# Designing a minibinder for ecdysteroid UDP-glucosyltransferase

The target is ecdysteroid UDP-glucosyltransferase from Henosepilachna vigintioctopunctata.

Target sequence: MRGATAIKSFIFLVCFIKTCYNARILASIPTSSYSHQVTFRPIWKELAKRGHEIVLMTTDPMEDTENIKQIDMSFSYDIMKKEKYDELVTRKNADPFKVMEKVVAILKKTYFEQLRHPEVQAMIHNKSEQFDLLMIEVVFPIHLGLVERFKAPLIGLSSLDVTNRVHNALGNDAHPVLHPDSSMELIFIH

Starting binder: MKKYKVVRIPGPDLELDIIFPLDSSKKVPKAILEILEIIKEFDGSNDKNMIKLIKELRKLIKEKE

Predicted structure:
């Protein structure tokens, strides 16, 4: 009986220590590219090995891994196929402005549909859900809407100048122009 | 305190823009430090901003004890 009580106390202590030191992380890497997605996998796997919890929104799920919950965004490839993205980007003699406008629209559609995923919506509407850290790829600012819901510190995965735009938005906690009628898109435009 | 730390460092395929409030709980700078350690181990980076941020995070973690 004394050994069973000691085992319960040890298990409780280990669980309490993990809760105090390990972070719960939401990671969103929306770009539909296998070669892009796999470059982050060492980070996910090592963080999980260290006891961190990760909820990963990915277009290319990896093998089931302890402490990593994957939300499968591979339907994004189907959207690009349906919109004939490959045909659009290889078309000869096309107006570059019209091609770019359509490319942007297709990619933005994949980002919006990822936020509409049932598991993502369930997570957003679960009042008990919280994260210690957000890791968000920000080609378009659409997934930064997750920052508004979870209000957690952010690691942005970005092209040039996105850090400066996000820093300017966050550096002034009462900047009316950034937030009057804003979505996260306004932060990245300026 | 509503001060933020903002640092750009090298990442796996894109650069990482690290943005966190200085008054964050200890979990945040600890998780960020571990991410930097993982990137440094796999990429072998000697990036000046990364090294400086690692030192600052260690100091910040100590102050939150």
């Amino acid at each position: 009986m004394r050994g069973a009580t000691a085992i319960k106390s040890f298990i409780f202590l280990v669980c309490f220590i993990k809760t105090c030191y390990n972070a719960r992380i939401l990671a969103s890497i929306p770009t539909s590219s296998y070669s892009h997605q796999v470059t982050f996998r060492p980070i996910w796997k090592e963080l999980a090995k260290r006891g961190h919890e990760i909820v990963l929104m990915t277009t290319d799920p990896m093998e089931d891994t302890e402490n990593i919950k994957q939300i499968d965004m591979s339907f994004s490839y189907d959207i690009m196929k349906k919109e004939k993205y490959d045909e659009l980007v290889t078309r000869k003699n096309a107006d570059p402005f019209k091609v770019m406008e359509k490319v942007v629209a297709i990619l933005k559609k994949t980002y919006f549909e990822q936020l509409r995923h049932p598991e993502v919506q369930a997570m957003i509407h679960n009042k008990s859900e919280q994260f210690d850290l957000l890791m968000i790829e920000v080609v378009f600012p659409i997934h930064l809407g997750l920052v508004e819901r979870f209000k957690a510190p952010l690691i942005g995965l970005s092209s040039l100048d996105v850090t400066n735009r996000v820093h300017n938005a966050l550096g002034n906690d009462a900047h009316p122009v950034l937030h009057p009628d804003s979505s996260m898109e306004l932060i990245f435009i300026h | 305190m509503k001060k933020y730390k903002v640092v750009r460092i090298p990442g796996p395929d894109l650069e990482l823009d690290i943005i966190f409030p200085l008054d964050s709980s200890k979990k945040v700078p600890k998780a960020i430090l571990e991410i930097l350690e993982i990137i440094k181990e796999f990429d072998g980076s000697n990036d000046k901003n990364m090294i400086k941020l690692i030192k600052e995070l260690r100091k910040l973690i100590k102050e939150k004890e």

All structures and binding effects here are computed, not measured.

## The binder's first helix

What does isoleucine in place of Lys26, in the binder's first helix, do?

Prediction: The design ranks far lower than the start. The lysine only grazes target Tyr21, yet with isoleucine the binder cannot be placed reliably. So faint a contact does not explain the drop.

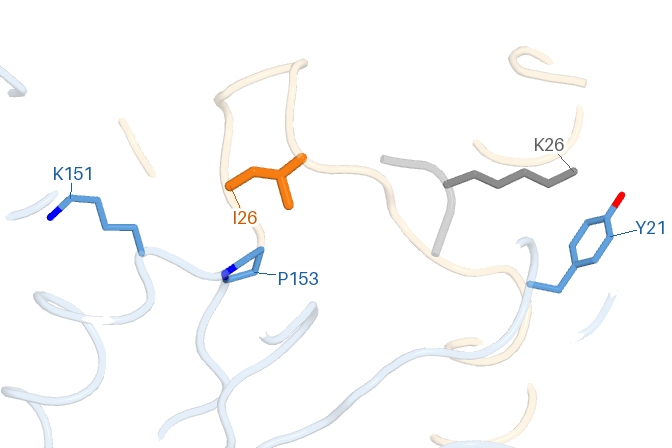
Isoleucine (orange) in place of Lys26 (gray), overlaid on the earlier pose, with target Tyr21, Lys151 and Pro153 (blue). The close-ups each come from a single predicted structure, whose polar contacts are dashed; the text counts only contacts that most of the models share.

How does arginine in place of Glu34, farther along that helix, fare?

Prediction: This swap is expected to reduce affinity sharply. The glutamate hydrogen-bonds to target His52, whereas the arginine variant has no dependable pose. Repulsion from nearby target Arg50 is a plausible cause.

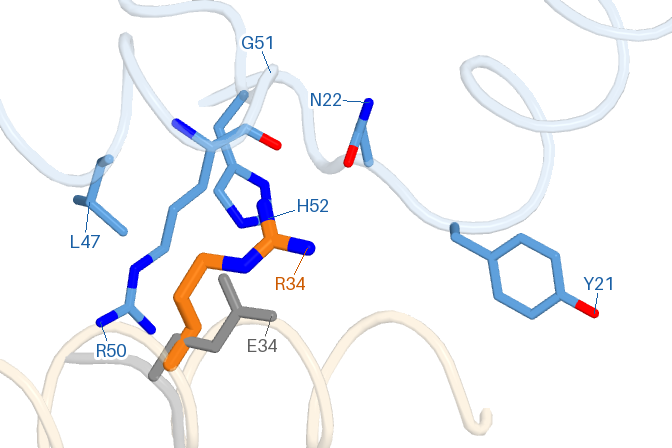
Arginine in place of Glu34, overlaid on the earlier pose, near target Arg50 and His52.

And aspartate in place of Glu34?

Prediction: It ranks higher and becomes the running best. Aspartate keeps the hydrogen bond to target His52, rests against target Arg50 and forms a salt bridge with it. The shorter acid may position its charge better. Elsewhere, binder Leu14 and Lys26 settle against target Phe40 and Tyr21, respectively, while binder Lys27 loses its salt bridge to target Asp132.

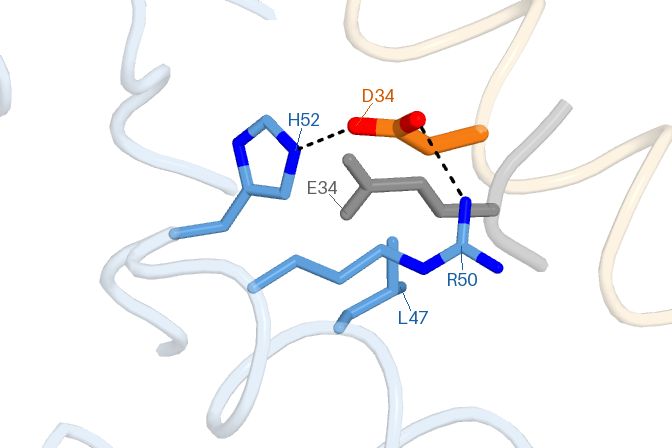
Aspartate in place of Glu34, with target Leu47, Arg50 and His52.

With Asp34 carried forward, what comes of glutamate in place of Lys26?

Prediction: Affinity is expected to fall steeply. The lysine lies against target Tyr21, but glutamate finds no lasting partner, and binder Ile32 loses target Leu133. Lysine's long, positively charged side chain may suit the aromatic ring better than an acid or a branched hydrocarbon does.

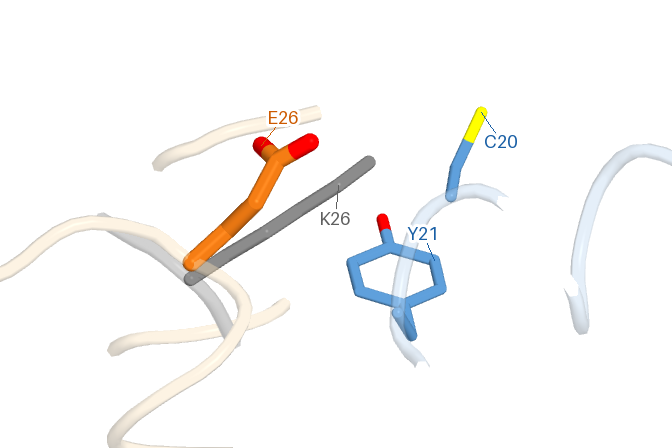
Glutamate in place of Lys26, with target Cys20 and Tyr21.

What about proline in place of Lys27, one residue along?

Prediction: The variant ranks far lower. Lysine touches target Cys20, Tyr21 and Asn22; proline merely brushes target Pro153. The binder shifts, and its Lys26 leaves target Tyr21. Proline lacks both lysine's reach and a backbone amide hydrogen, so it may also disturb the helix.

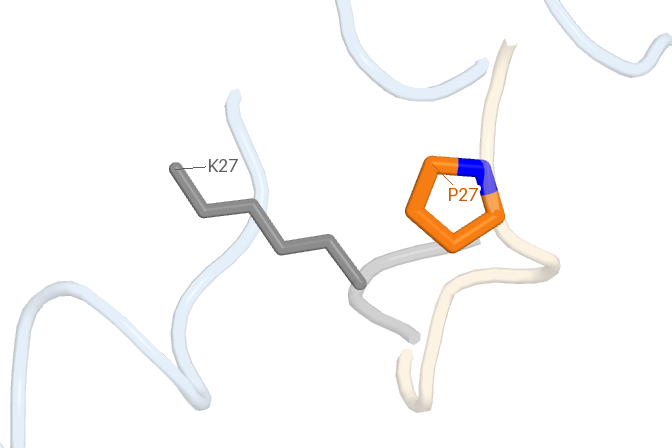
Proline in place of Lys27, with the old binder overlaid on the new pose.

## The strands and the far end of the first helix

What happens with serine in place of Ile18, in the binder's second strand?

Prediction: A large reduction in affinity is expected. Isoleucine nestles against target Ile155, while serine holds no stable contact and the pose moves. A small polar group probably covers this hydrophobic spot poorly.

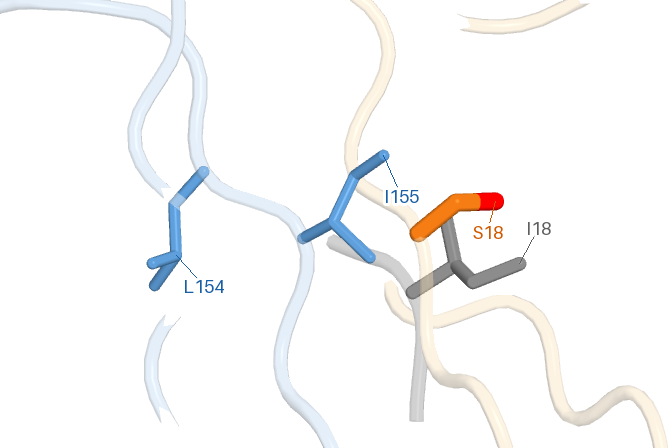
Serine in place of Ile18, with target Leu154 and Ile155.

How does alanine in place of Ile18 compare with the running best?

Prediction: It also ranks far lower. Alanine scarcely reaches target Ile155, and binder Ile32 parts from target Leu133. Since alanine is nonpolar, the two steps together suggest that this position needs bulk.

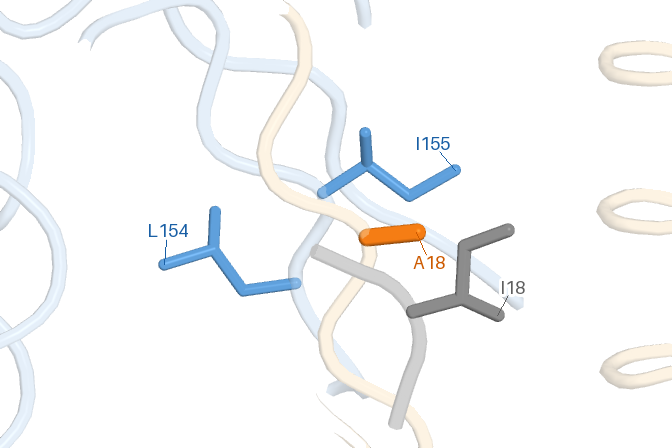
Alanine in place of Ile18, with target Leu154 and Ile155.

In the binder's first strand, what does methionine in place of Arg8 do?

Prediction: The ranking is about level, and the swap is not kept. In the running best, arginine only skims target Leu178, His179 and Pro180, and methionine makes no persistent contact, so little seems to be at stake.

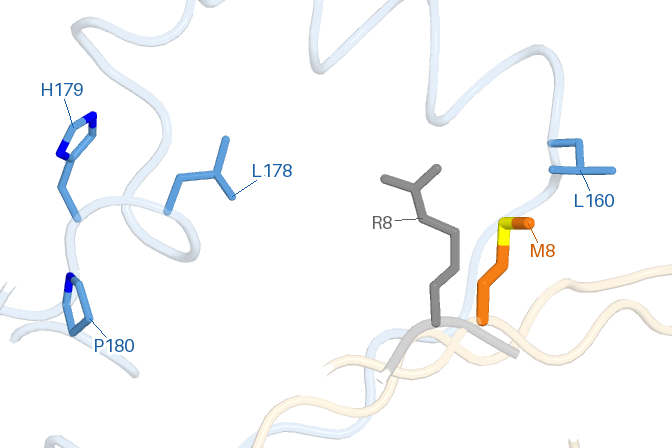
Methionine in place of Arg8, near target Leu178, His179 and Pro180.

What follows from methionine in place of Ile38, late in the binder's first helix?

Prediction: The swap is expected to reduce affinity greatly. Isoleucine fits against target Ile43, Glu46, Leu47 and Arg50, and methionine retains only the first two. The binder shifts, its Ile39 and Phe42 lose target Ile43 and Pro42, and its Lys30 nears the like charge of target Arg50. Both side chains are hydrophobic, so isoleucine's branched shape probably matters.

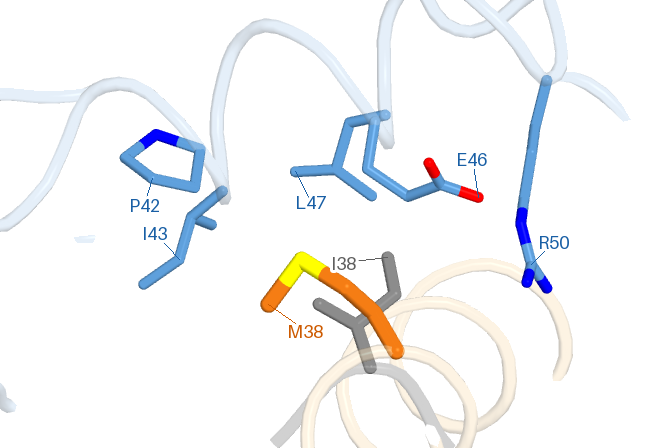
Methionine in place of Ile38, with target Ile43, Glu46, Leu47 and Arg50.

Back in the first strand, what of arginine in place of Lys3?

Prediction: This design ranks lower. Neither residue engages the target consistently. Binder Ile32 loses target Leu133, but nothing at the swapped position explains the result.

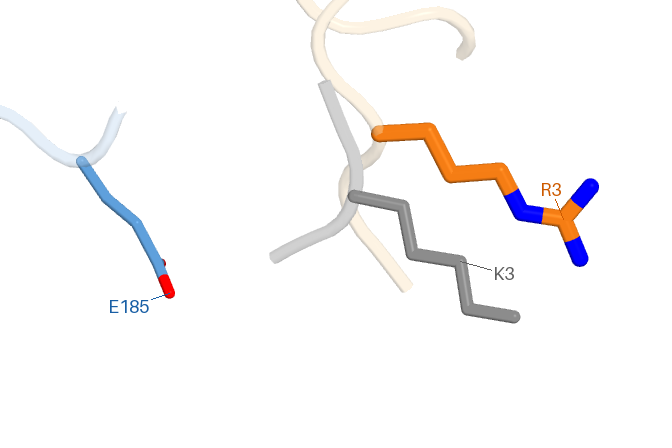
Arginine in place of Lys3, with target Glu185.

Where does asparagine in place of Ile38 leave the binder?

Prediction: It ranks far lower. Isoleucine's seat on the target helix gives way to a complex with no trustworthy pose. A polar amide is presumably a poor partner for target Ile43 and Leu47.

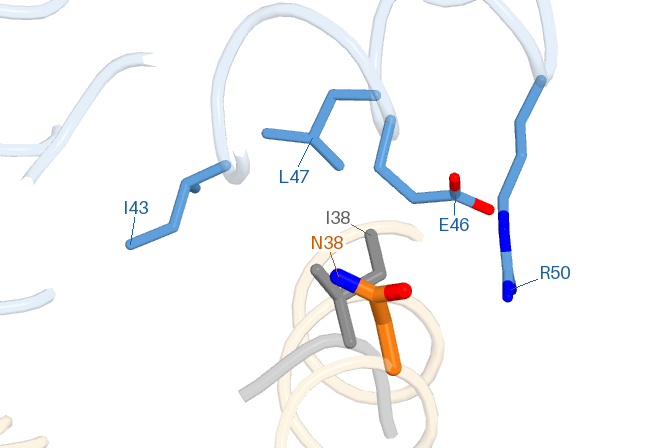
Asparagine in place of Ile38, with target Ile43, Glu46, Leu47 and Arg50.

What does threonine in place of Glu15 do in the binder's second strand?

Prediction: It is expected to enhance affinity, and joins Asp34 in the running best. The backbone hydrogen bond to target Ser158 persists, while binder Arg8 now touches and hydrogen-bonds to target His175. Threonine branches close to the backbone and favors strands, so it may steady the existing pairing.

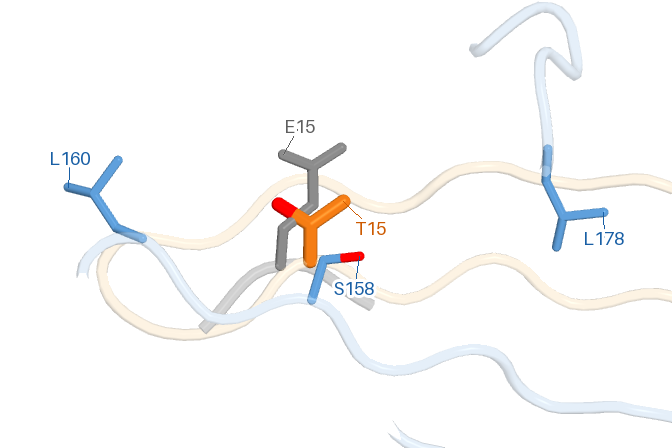
Threonine in place of Glu15, with target Ser158, Leu160 and Leu178.

## The helices and the loop between the strands

With Thr15 in the binder, how does proline in place of Lys27 fare?

Prediction: It ranks far below the running best. Lysine's hydrogen bond to the backbone of target Thr19 disappears, along with its contacts to target Cys20, Tyr21 and Asn22. Proline offers no lasting replacement, the pose shifts, and binder Phe20 leaves target Pro153.

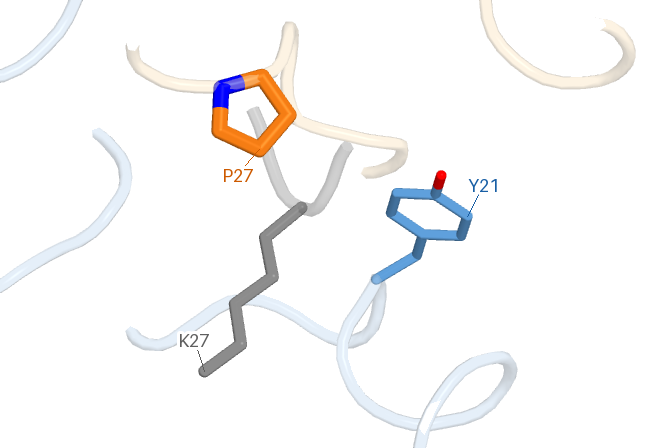
Proline in place of Lys27 near target Tyr21, with the old binder overlaid on the new pose.

In the binder's second helix, what comes of arginine in place of Glu56?

Prediction: Reduced affinity is expected. Neither side chain holds on to the target. Binder Lys30 and Glu65 gain contacts with target Tyr21 while binder Arg8 loses target His175, a mixed picture that leaves the cause unclear.

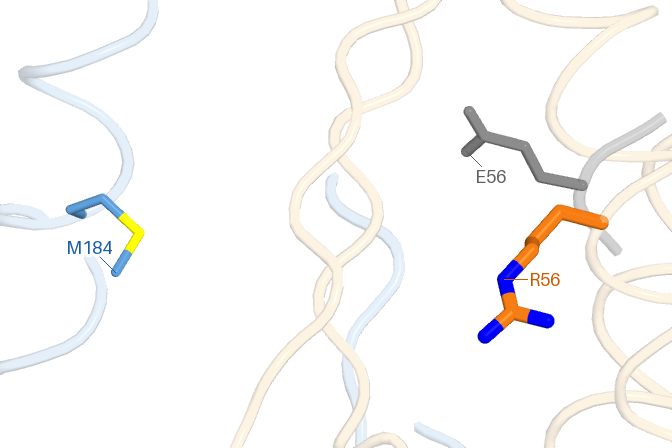
Arginine in place of Glu56, with target Met184.

What if one step puts threonine in place of Asp13, in the binder's loop, and threonine in place of Ile35, in its first helix?

Prediction: The pair ranks higher, and both swaps enter the running best. Asp13 hardly meets target Ser158, Ser159 and Leu160, whereas Thr13 makes a backbone hydrogen bond with Leu160. Thr35 keeps isoleucine's contacts with target Met135 and Ile155 but gives up Leu47. Binder Lys27 gains target Asp132, while binder Arg8 and Leu14 lose target His175 and Leu157. Longer strand pairing may help, but neither swap can be credited alone.

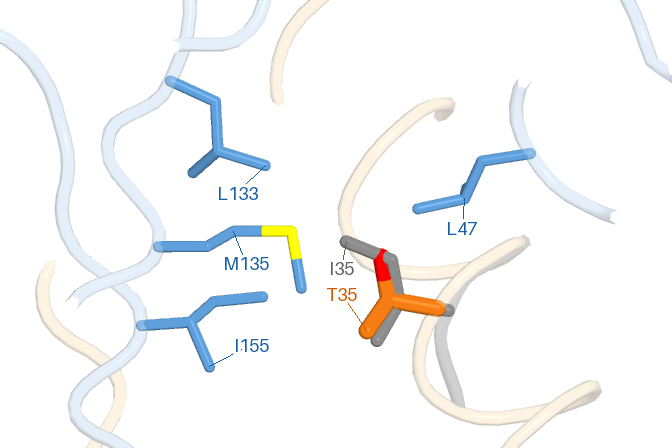
Threonine in place of Ile35, with target Leu47, Leu133, Met135 and Ile155.

What about aspartate in place of Asn49, in the binder's second helix?

Prediction: Expected affinity is essentially unchanged, so Asn49 stays. Asparagine leans on target Met184, while aspartate only brushes target Ser182 and Ser183. A new contact between binder Arg8 and target Ser182 may offset the loss.

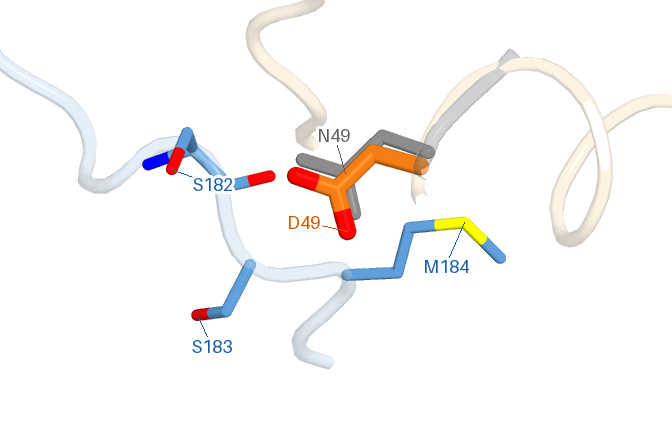
Aspartate in place of Asn49, with target Ser182, Ser183 and Met184.

With Thr13 and Thr35 in the binder, what does proline in place of Lys27 do?

Prediction: It is expected to reduce affinity sharply. Lysine here spans target Cys20 through Ala23 as well as Asp132. Proline keeps none of these contacts, and binder Lys26 loses target Tyr21, suggesting that the hold on this whole patch loosens.

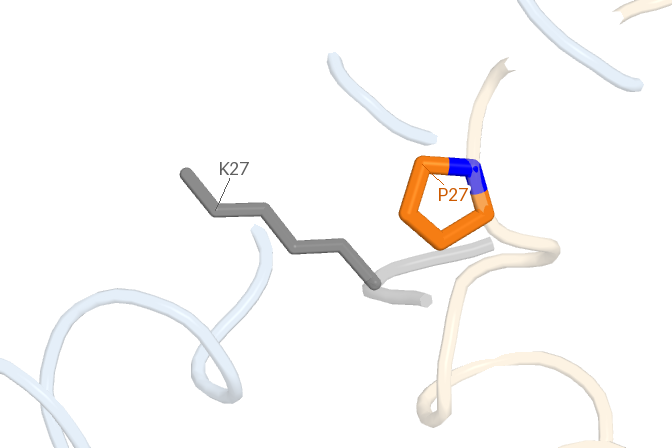
Proline in place of Lys27, with the earlier binder superimposed on the new pose.

## The whole interface

The best design carries Thr13, Thr15, Asp34 and Thr35, and ranks far higher than the start, with a confidently predicted interface.

Its sequence: MKKYKVVRIPGPTLTLDIIFPLDSSKKVPKAILDTLEIIKEFDGSNDKNMIKLIKELRKLIKEKE

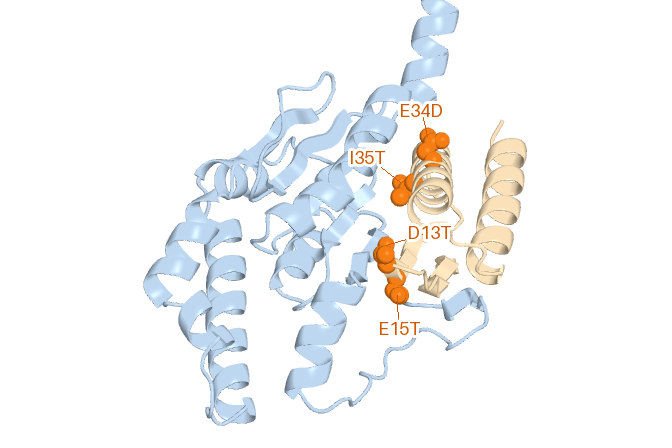
The final complex, with the target pale blue, the binder pale orange and the swapped side chains as orange spheres.

The predictions favor a binder that pairs its backbone with the target's: binder residues 13, 15, 17 and 19 bond to target Leu160, Ser158, Gly156 and Leu154, respectively. In the binder, threonine suits position 15, and position 18 appears to need a bulky hydrophobic side chain against target Ile155. Threonines at 13 and 35 are supported only as a pair. Binder Tyr4 also pairs with target Ile187, though no swap tests it.

Along the binder's first helix, the predictions favor lysines at 26 and 27 beside target Tyr21, aspartate at 34 facing target Arg50 and His52, and isoleucine at 38 against target Ile43 and Leu47. They argue against small residues at binder position 18, isoleucine or glutamate at 26, proline at 27, arginine at 34, and methionine or asparagine at 38. Less strongly, they disfavor arginine at 3 or 56.